Engineer: The target is 4a-hydroxytetrahydrobiopterin dehydratase from Aspergillus, possibly just one domain of it.

Its sequence is MASTNAAQWSEGTDHAEADPLLNTLLQQGWQLNDDANAIRKYFRFNTYTKVMDYANCIAIKSKRANHHSELTLKARSVTVLWTTHVPKGLSMKDLRMAEFCEMAAKEMVLAVEGGQEEECGPCGG

The starting minibinder is GDEEDNLAEDLRDYPQIFQILARRLAEIAAREPANGPEGRRRRARKLRRLLRVMMDMMSVDPDDQ

Backbone model:
């Protein structure tokens, strides 16, 4: 839907290819930022070893793809943000890197399902 | 302007990838024991999925040659 998929695409992005990919990522818990030019997801892990392992998986893939994320590491979590600076916006590279992040979290370094560690009570929110 | 693709150098610079793999293989061995045909199939599926992620990360696509 336009309101849920109102991404600010990087110039040259094939919207027909990008829209279904973004929809899948949103269903997987990724969120657009306020400017809709980045996607971000919080991943929870049971141990700091897994936090660092996950970050290293992302680092290696980022180096090889020549496309880098903003990572925030905490004792039991990694928050990953993808955006493209030139041309400014959300790009297919951002989406493909987010897909890698999903695969790594499921198959390589197991993230905790439902990762809402810091909820303010019973609301699902 | 792509940067150089240096897989050998990347593996030398990120040796922790082998520790990550070892930890994941140990988890699969412990959680998916190959008890009987069904157990072997479950383990094989997990290993194939892990291999796919590794190949994606390492860009072992023949077209990259």
């Amino acid at each position: 839907m336009a309101s849920t998929n109102a991404a600010q695409w990087s110039e040259g992005t094939d919207h027909a290819e990008a829209d279904p990919l973004l929809n899948t990522l949103l269903q997987q818990g990724w969120q657009l930022n306020d400017d809709a030019n980045a996607i971000r997801k919080y991943f929870r892990f049971n141990t700091y070893t897994k936090v660092m392992d996950y970050a290293n998986c992302i680092a290696i893939k980022s180096k090889r793809a020549n496309h880098h994320s903003e990572l925030t590491l905490k004792a039991r979590s990694v928050t990953v943000l993808w955006t493209t600076h030139v041309p400014k916006g959300l790009s297919m590279k951002d989406l493909r890197m987010a897909e890698f992040c999903e695969m790594a979290a499921k198959e390589m370094v197991l993230a905790v399902e439902g990762g809402q560690e810091e909820e303010c009570g019973p609301c699902g929110g | 302007g792509d940067e150089e693709d240096n897989l050998a150098e990347d593996l030398r610079d990120y040796p922790q990838i082998f520790q990550i793999l070892a930890r994941r293989l140990a988890e699969i061995a412990a959680r998916e024991p190959a008890n009987g045909p069904e157990g072997r199939r479950r383990r094989a599926r997990k290993l194939r999925r892990l291999l796919r992620v590794m190949m994606d990360m390492m860009s072992v696509d023949p077209d990259d040659q």

What is the site like?

Analyst: It is mostly helical. Target C57, I60, F100, M103 and M108 offer a hydrophobic surface, bordered by charged K50, D53, K61, K63, R64 and E107. The binder covers it with two helices. Every structure and binding outcome here is a computational prediction, not a measurement.

Engineer: After M57A, in the second helix, how well does this binder bind?

Analyst: Probably far less well. Binder M57 reaches target C57, I60, K61, F100 and M108, whereas alanine reaches only F100. Binder L7 also leaves target R64. In this parent sequence, the lost packing seems to go uncompensated, so methionine stays.

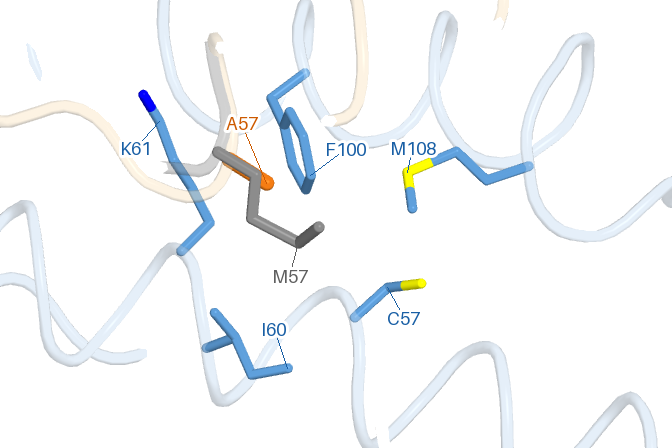
M57A beside target C57, I60, K61, F100 and M108, with the old side chain gray, the new one orange and target residues blue. Only one of the repeated predictions is pictured each time, with dashes for its possible hydrogen bonds; the text counts only contacts that most of the models share.

Engineer: Should neighboring M58L go into affinity maturation?

Analyst: It's optional; predicted binding is about the same. Either residue hydrogen-bonds to target R64 through the backbone, which may explain the indifference. The parent sequence is unchanged.

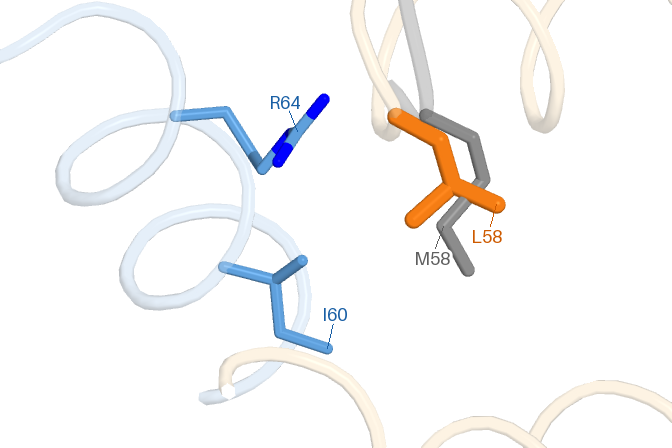
M58L with target I60 and R64.

Engineer: What's your verdict on M57I: help, hindrance or neither?

Analyst: A predicted hindrance, so it's dropped. Isoleucine keeps target I60 and F100 but loses C57, K61 and M108, and binder D10 loses its salt bridge to target K63. A shorter, branched side chain probably cannot follow methionine's path.

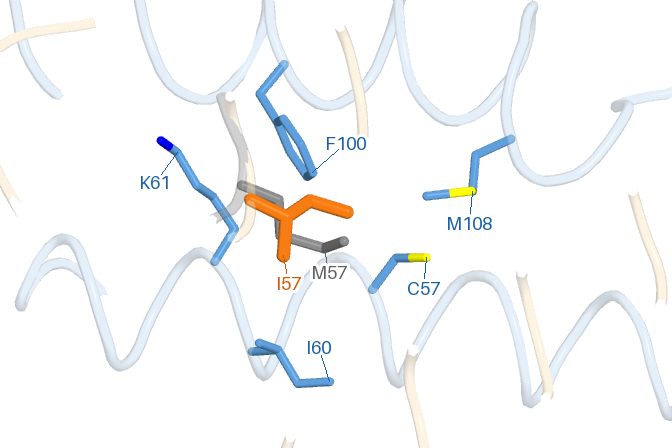
M57I with target C57, I60, K61, F100 and M108.

Engineer: With E3A, Y14F and M58W together, how well does the mutant bind?

Analyst: Probably less well, and none is kept. In the first helix, position 3 has no steady contact either way, while F14 loses tyrosine's packing against target I60. Binder W58 leans on target R64 but gives up the hydrogen bond. The effects can't be separated.

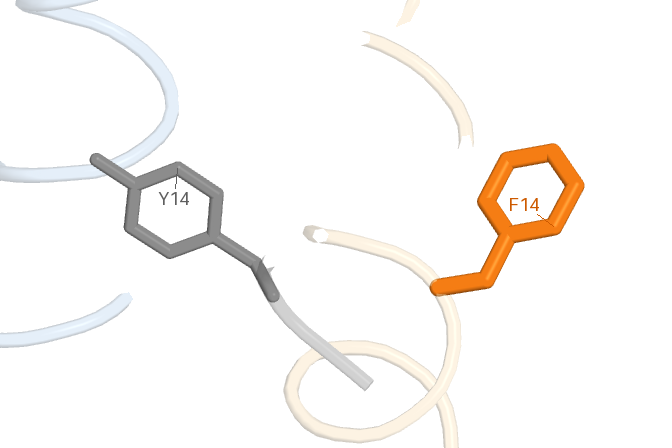
Y14F, with the old binder laid onto the new pose and no target residue close enough to draw.

Engineer: Should R24K, R31M and D56H go forward?

Analyst: No; together they seem to undermine binding severely. In the first helix, R24 hydrogen-bonds to the backbone of target E107 and rests on M108 and L110; lysine keeps only M108. Binder M31 loses a faint touch on target L110. In the second helix, H56 gains target F100 and M103 but forfeits the salt bridge to K61. Losing arginine's branched hydrogen-bonding tip may matter, but that isn't isolated.

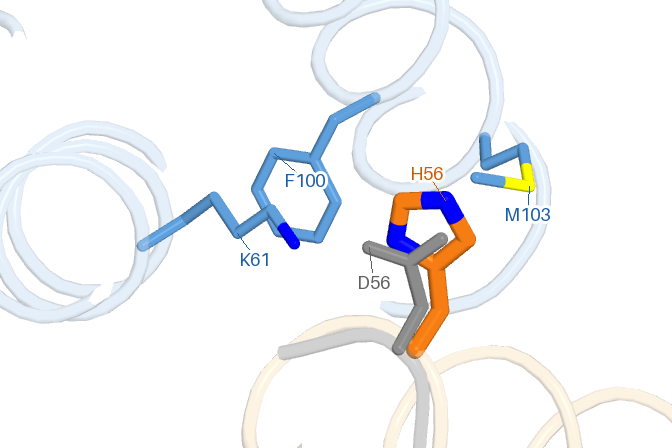
D56H with target K61, F100 and M103.

Engineer: Are E32Y, L50A and S59G a help, a hindrance or neither?

Analyst: A predicted help, and this mutant becomes the parent sequence. The loop substitutions change little directly: position 32 has no steady contact, and 59 still grazes target R64. In the second helix, A50 gives up leucine's packing on target M108, and binder M54 loosens there too, while V53 gains target F100 and A104. Less bulk may let the helix settle differently, though no single substitution can claim the credit.

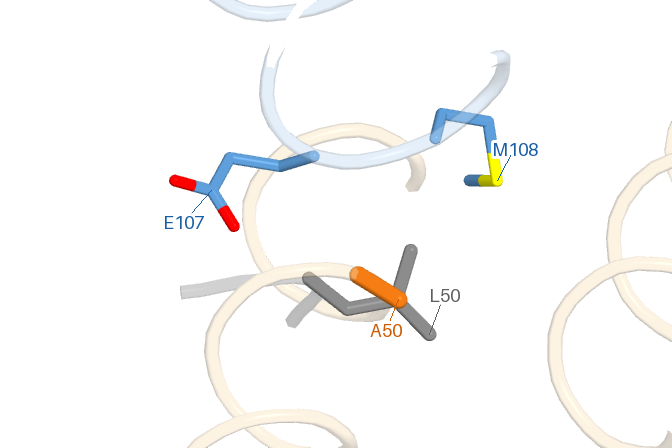
L50A with target E107 and M108.

Engineer: After R31Q and A50G, how well does it bind?

Analyst: Probably less well, so neither stays. Binder Q31 loses the faint contact with target L110, and G50, like alanine, only skims target E107 and M108. Binder K46 and R49 even gain salt bridges to E107. The contacts don't explain the decline; glycine may destabilize the helix.

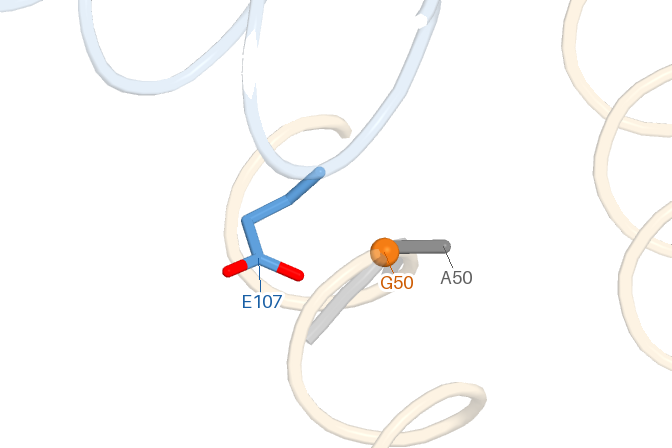
A50G with target E107.

Engineer: Should Q16I and D56S go into affinity maturation?

Analyst: Yes; the pair seems to boost binding and joins the parent sequence. In the first helix, I16 gives up glutamine's hydrogen bond to target N56 but packs against both N56 and I60. Binder S56 hydrogen-bonds to target K61 in place of a salt bridge and still touches F100. Binder E9 and D13 take over from D10 in pairing with target K63. Covering hydrophobic I60 with isoleucine plausibly helps, but either substitution could be responsible.

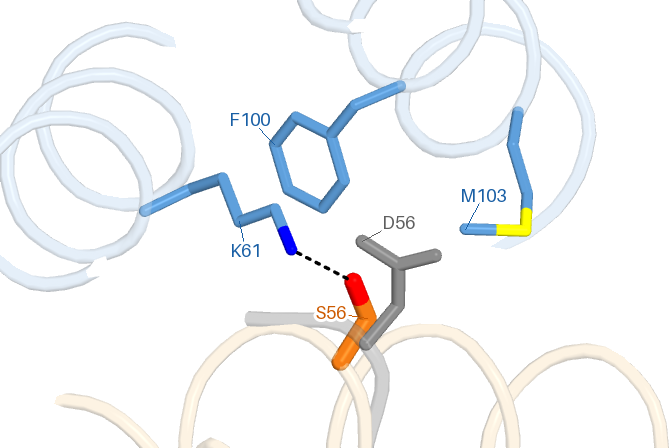
D56S with target K61, F100 and M103.

Engineer: What's your verdict on A50G with S56A?

Analyst: A hindrance in the predictions, so both are left out. Binder G50 still just brushes target E107 and M108. Binder A56 retains target F100 and a backbone hydrogen bond to K61, but has no hydroxyl to offer the lysine. That loss, a floppier helix or both could be the cause.

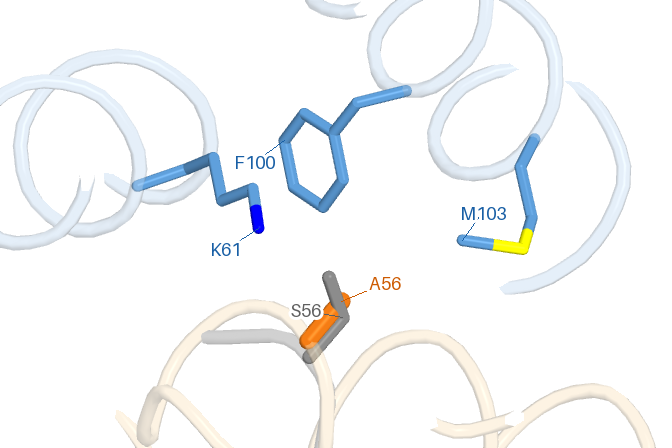
S56A with target K61, F100 and M103.

Engineer: How well does the current parent sequence bind after M58L?

Analyst: Probably about as well as before, so M58 remains. Both side chains are only marginally in touch with target R64. Binder D64 gains a salt bridge to target K61, while binder D10 stops packing on R64.

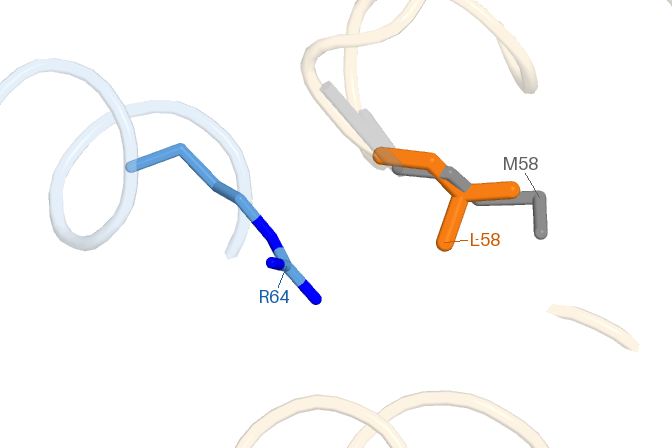
M58L with target R64.

Engineer: Should L21F, in the first helix, go forward?

Analyst: It's optional, as predicted binding seems unaffected, and it isn't adopted. Leucine and phenylalanine both rest against target M108; the larger ring finds no additional partner.

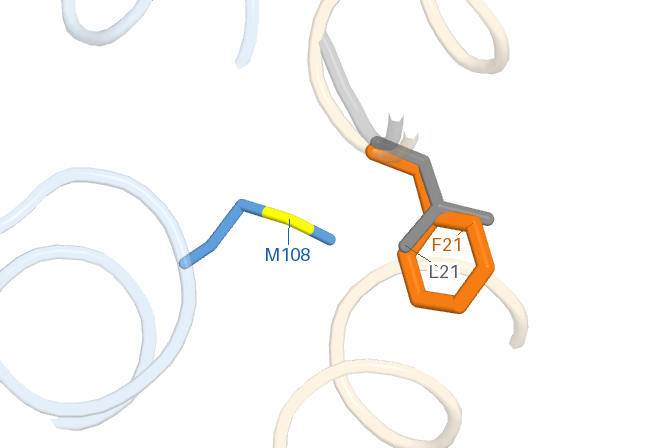
L21F with target M108.

Engineer: And M57A on this parent sequence: help, hindrance or neither?

Analyst: This time a predicted help, and it is carried forward. Methionine here contacts target C57, I60 and F100, no longer K61 or M108, and alanine keeps F100. Meanwhile binder D13 and M58 gain packing on target R64, and binder D64 pairs with target K61. With methionine doing less, removing its bulk may let neighbors close in. The same substitution can evidently have opposite effects in different backgrounds.

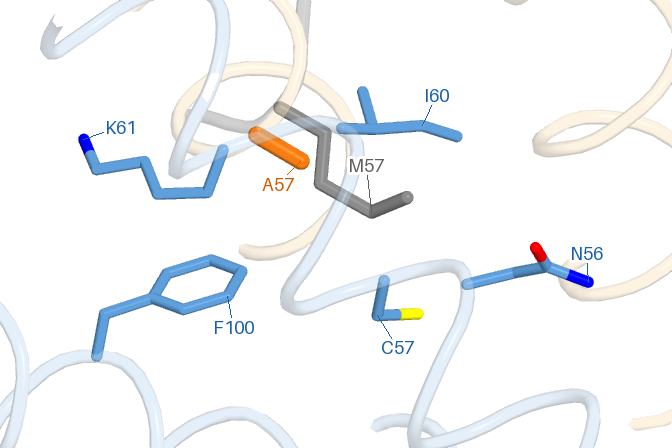
M57A with target N56, C57, I60, K61 and F100.

Engineer: With A57 in place, how well does an L21F mutant bind?

Analyst: Probably less well, so leucine stays. The ring still meets target M108, but binder M58 loses its packing on target R64. Perhaps the altered fit leaves less room for bulk; the local contacts offer no explanation.

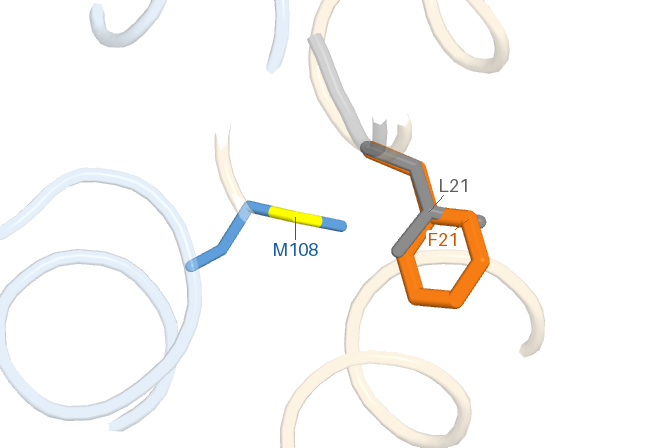
L21F with target M108.

Engineer: Should D10I, I17M and L21F go in as a set?

Analyst: No; they seem to undermine binding. All lie in the first helix. Binder I10 replaces a salt bridge to target R64 with packing, M17 keeps isoleucine's contacts with target C57 and I60, and F21 stays on target M108. Binder D13 and M58 stop packing on R64. L21F is already unfavorable alone, so the others' share is unclear.

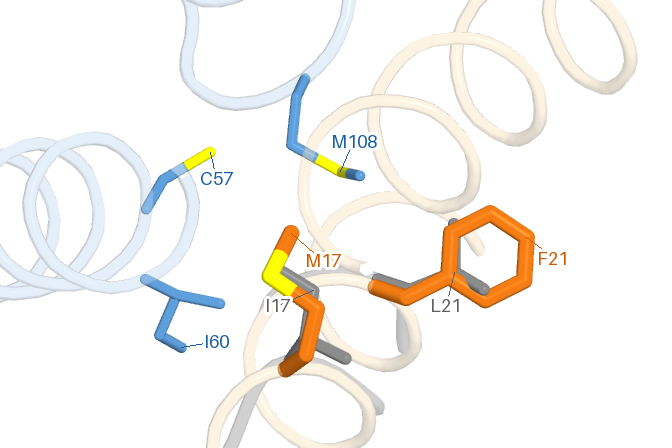
I17M and L21F with target C57, I60 and M108.

Engineer: What's your verdict on I17A, M54S and S56G?

Analyst: A large predicted hindrance, and they're discarded. Binder A17 loses target C57 and hardly reaches I60, S54 loses a light touch on target M108, and G56 keeps only the backbone bond to target K61, losing F100. Binder I20 and L21 also come off M108. Stripping so much from the hydrophobic center probably loosens it, though the blame can't be divided.

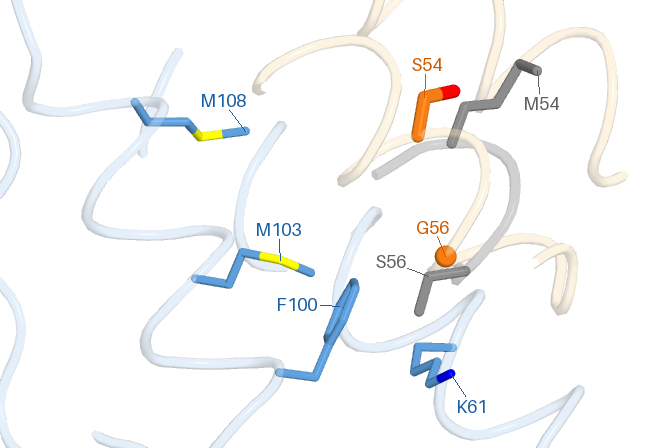
S56G and M54S with target K61, F100, M103 and M108.

Engineer: After D10I alone, how well does it bind?

Analyst: Probably less well, so aspartate stays. Isoleucine lies against target K63 and R64 but cannot form the salt bridge to R64. Binder D13 also loses its bridge to K63 and its packing on I60 and R64, while binder Y14 moves onto I60 and K63. This positive patch appears to prefer acidic partners.

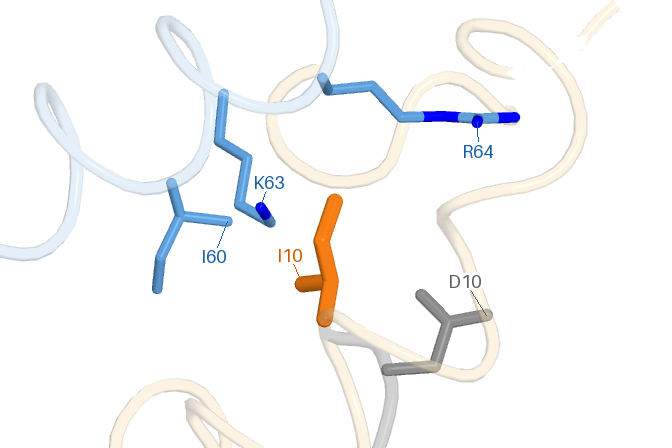
D10I with target I60, K63 and R64.

Engineer: Should N6D and R31E go into affinity maturation?

Analyst: They're optional; predicted binding is about the same, and they aren't kept. Neither binder position has a steady target contact before or after, which probably explains the tolerance. A new salt bridge from binder K46 to target E107 brings no clear gain.

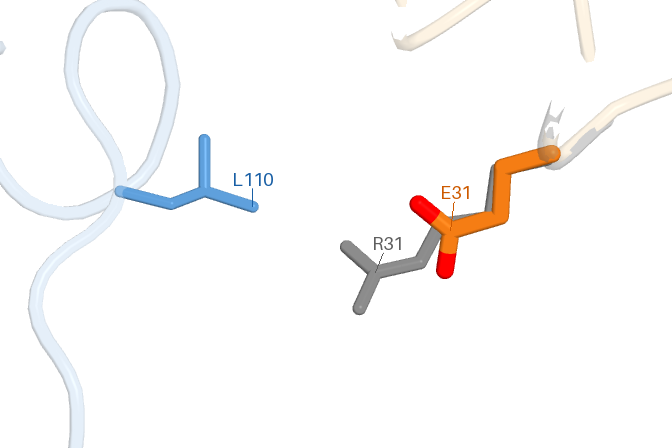
R31E with target L110.

Engineer: Which design comes out best overall?

Analyst: The one carrying Q16I, E32Y, L50A, D56S, M57A and S59G. It is predicted to bind far better than the start, with a confidently modelled interface.

Its sequence is GDEEDNLAEDLRDYPIIFQILARRLAEIAARYPANGPEGRRRRARKLRRALRVMMSAMGVDPDDQ

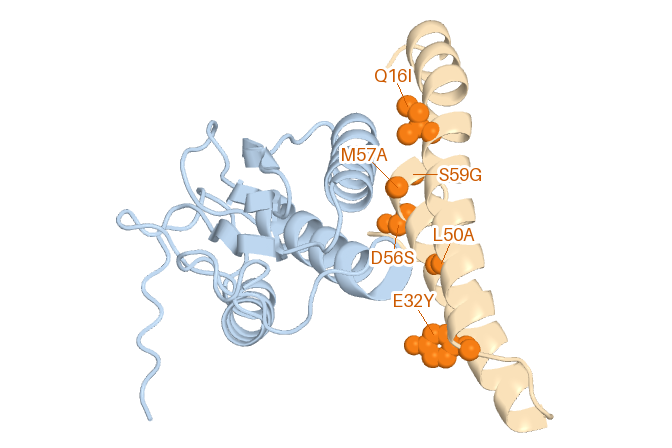
The final complex, with the target pale blue, the binder pale orange and side chains that differ from the start as orange spheres.

Engineer: So what does this target want from a binder?

Analyst: The predictions favor a hydrophobic center with matched charges around it. Binder I16, I17, I20 and L21 cover target C57, I60 and M108, while V53 sits against target F100, M103, A104 and M108. Small residues suit binder positions 50, 56 and 57, with serine at 56 hydrogen-bonding to target K61. Alanine at 57 is favored only once the other substitutions are present.

At the rim, acidic binder E9, D10 and D13 face target K63 and R64. Binder R23, E27, R49 and D64 pair with target D53, K50, E107 and K61 respectively, and binder R24 bonds to the backbone of target E107. Many of these roles rest on modelled contacts alone.

The predictions argue against replacing the acid at binder position 10 with isoleucine or enlarging L21 in the final fit. Less certainly, since the substitutions come in groups, they disfavor trimming I17, swapping R24 for lysine, and putting glycine at helical positions 50 or 56.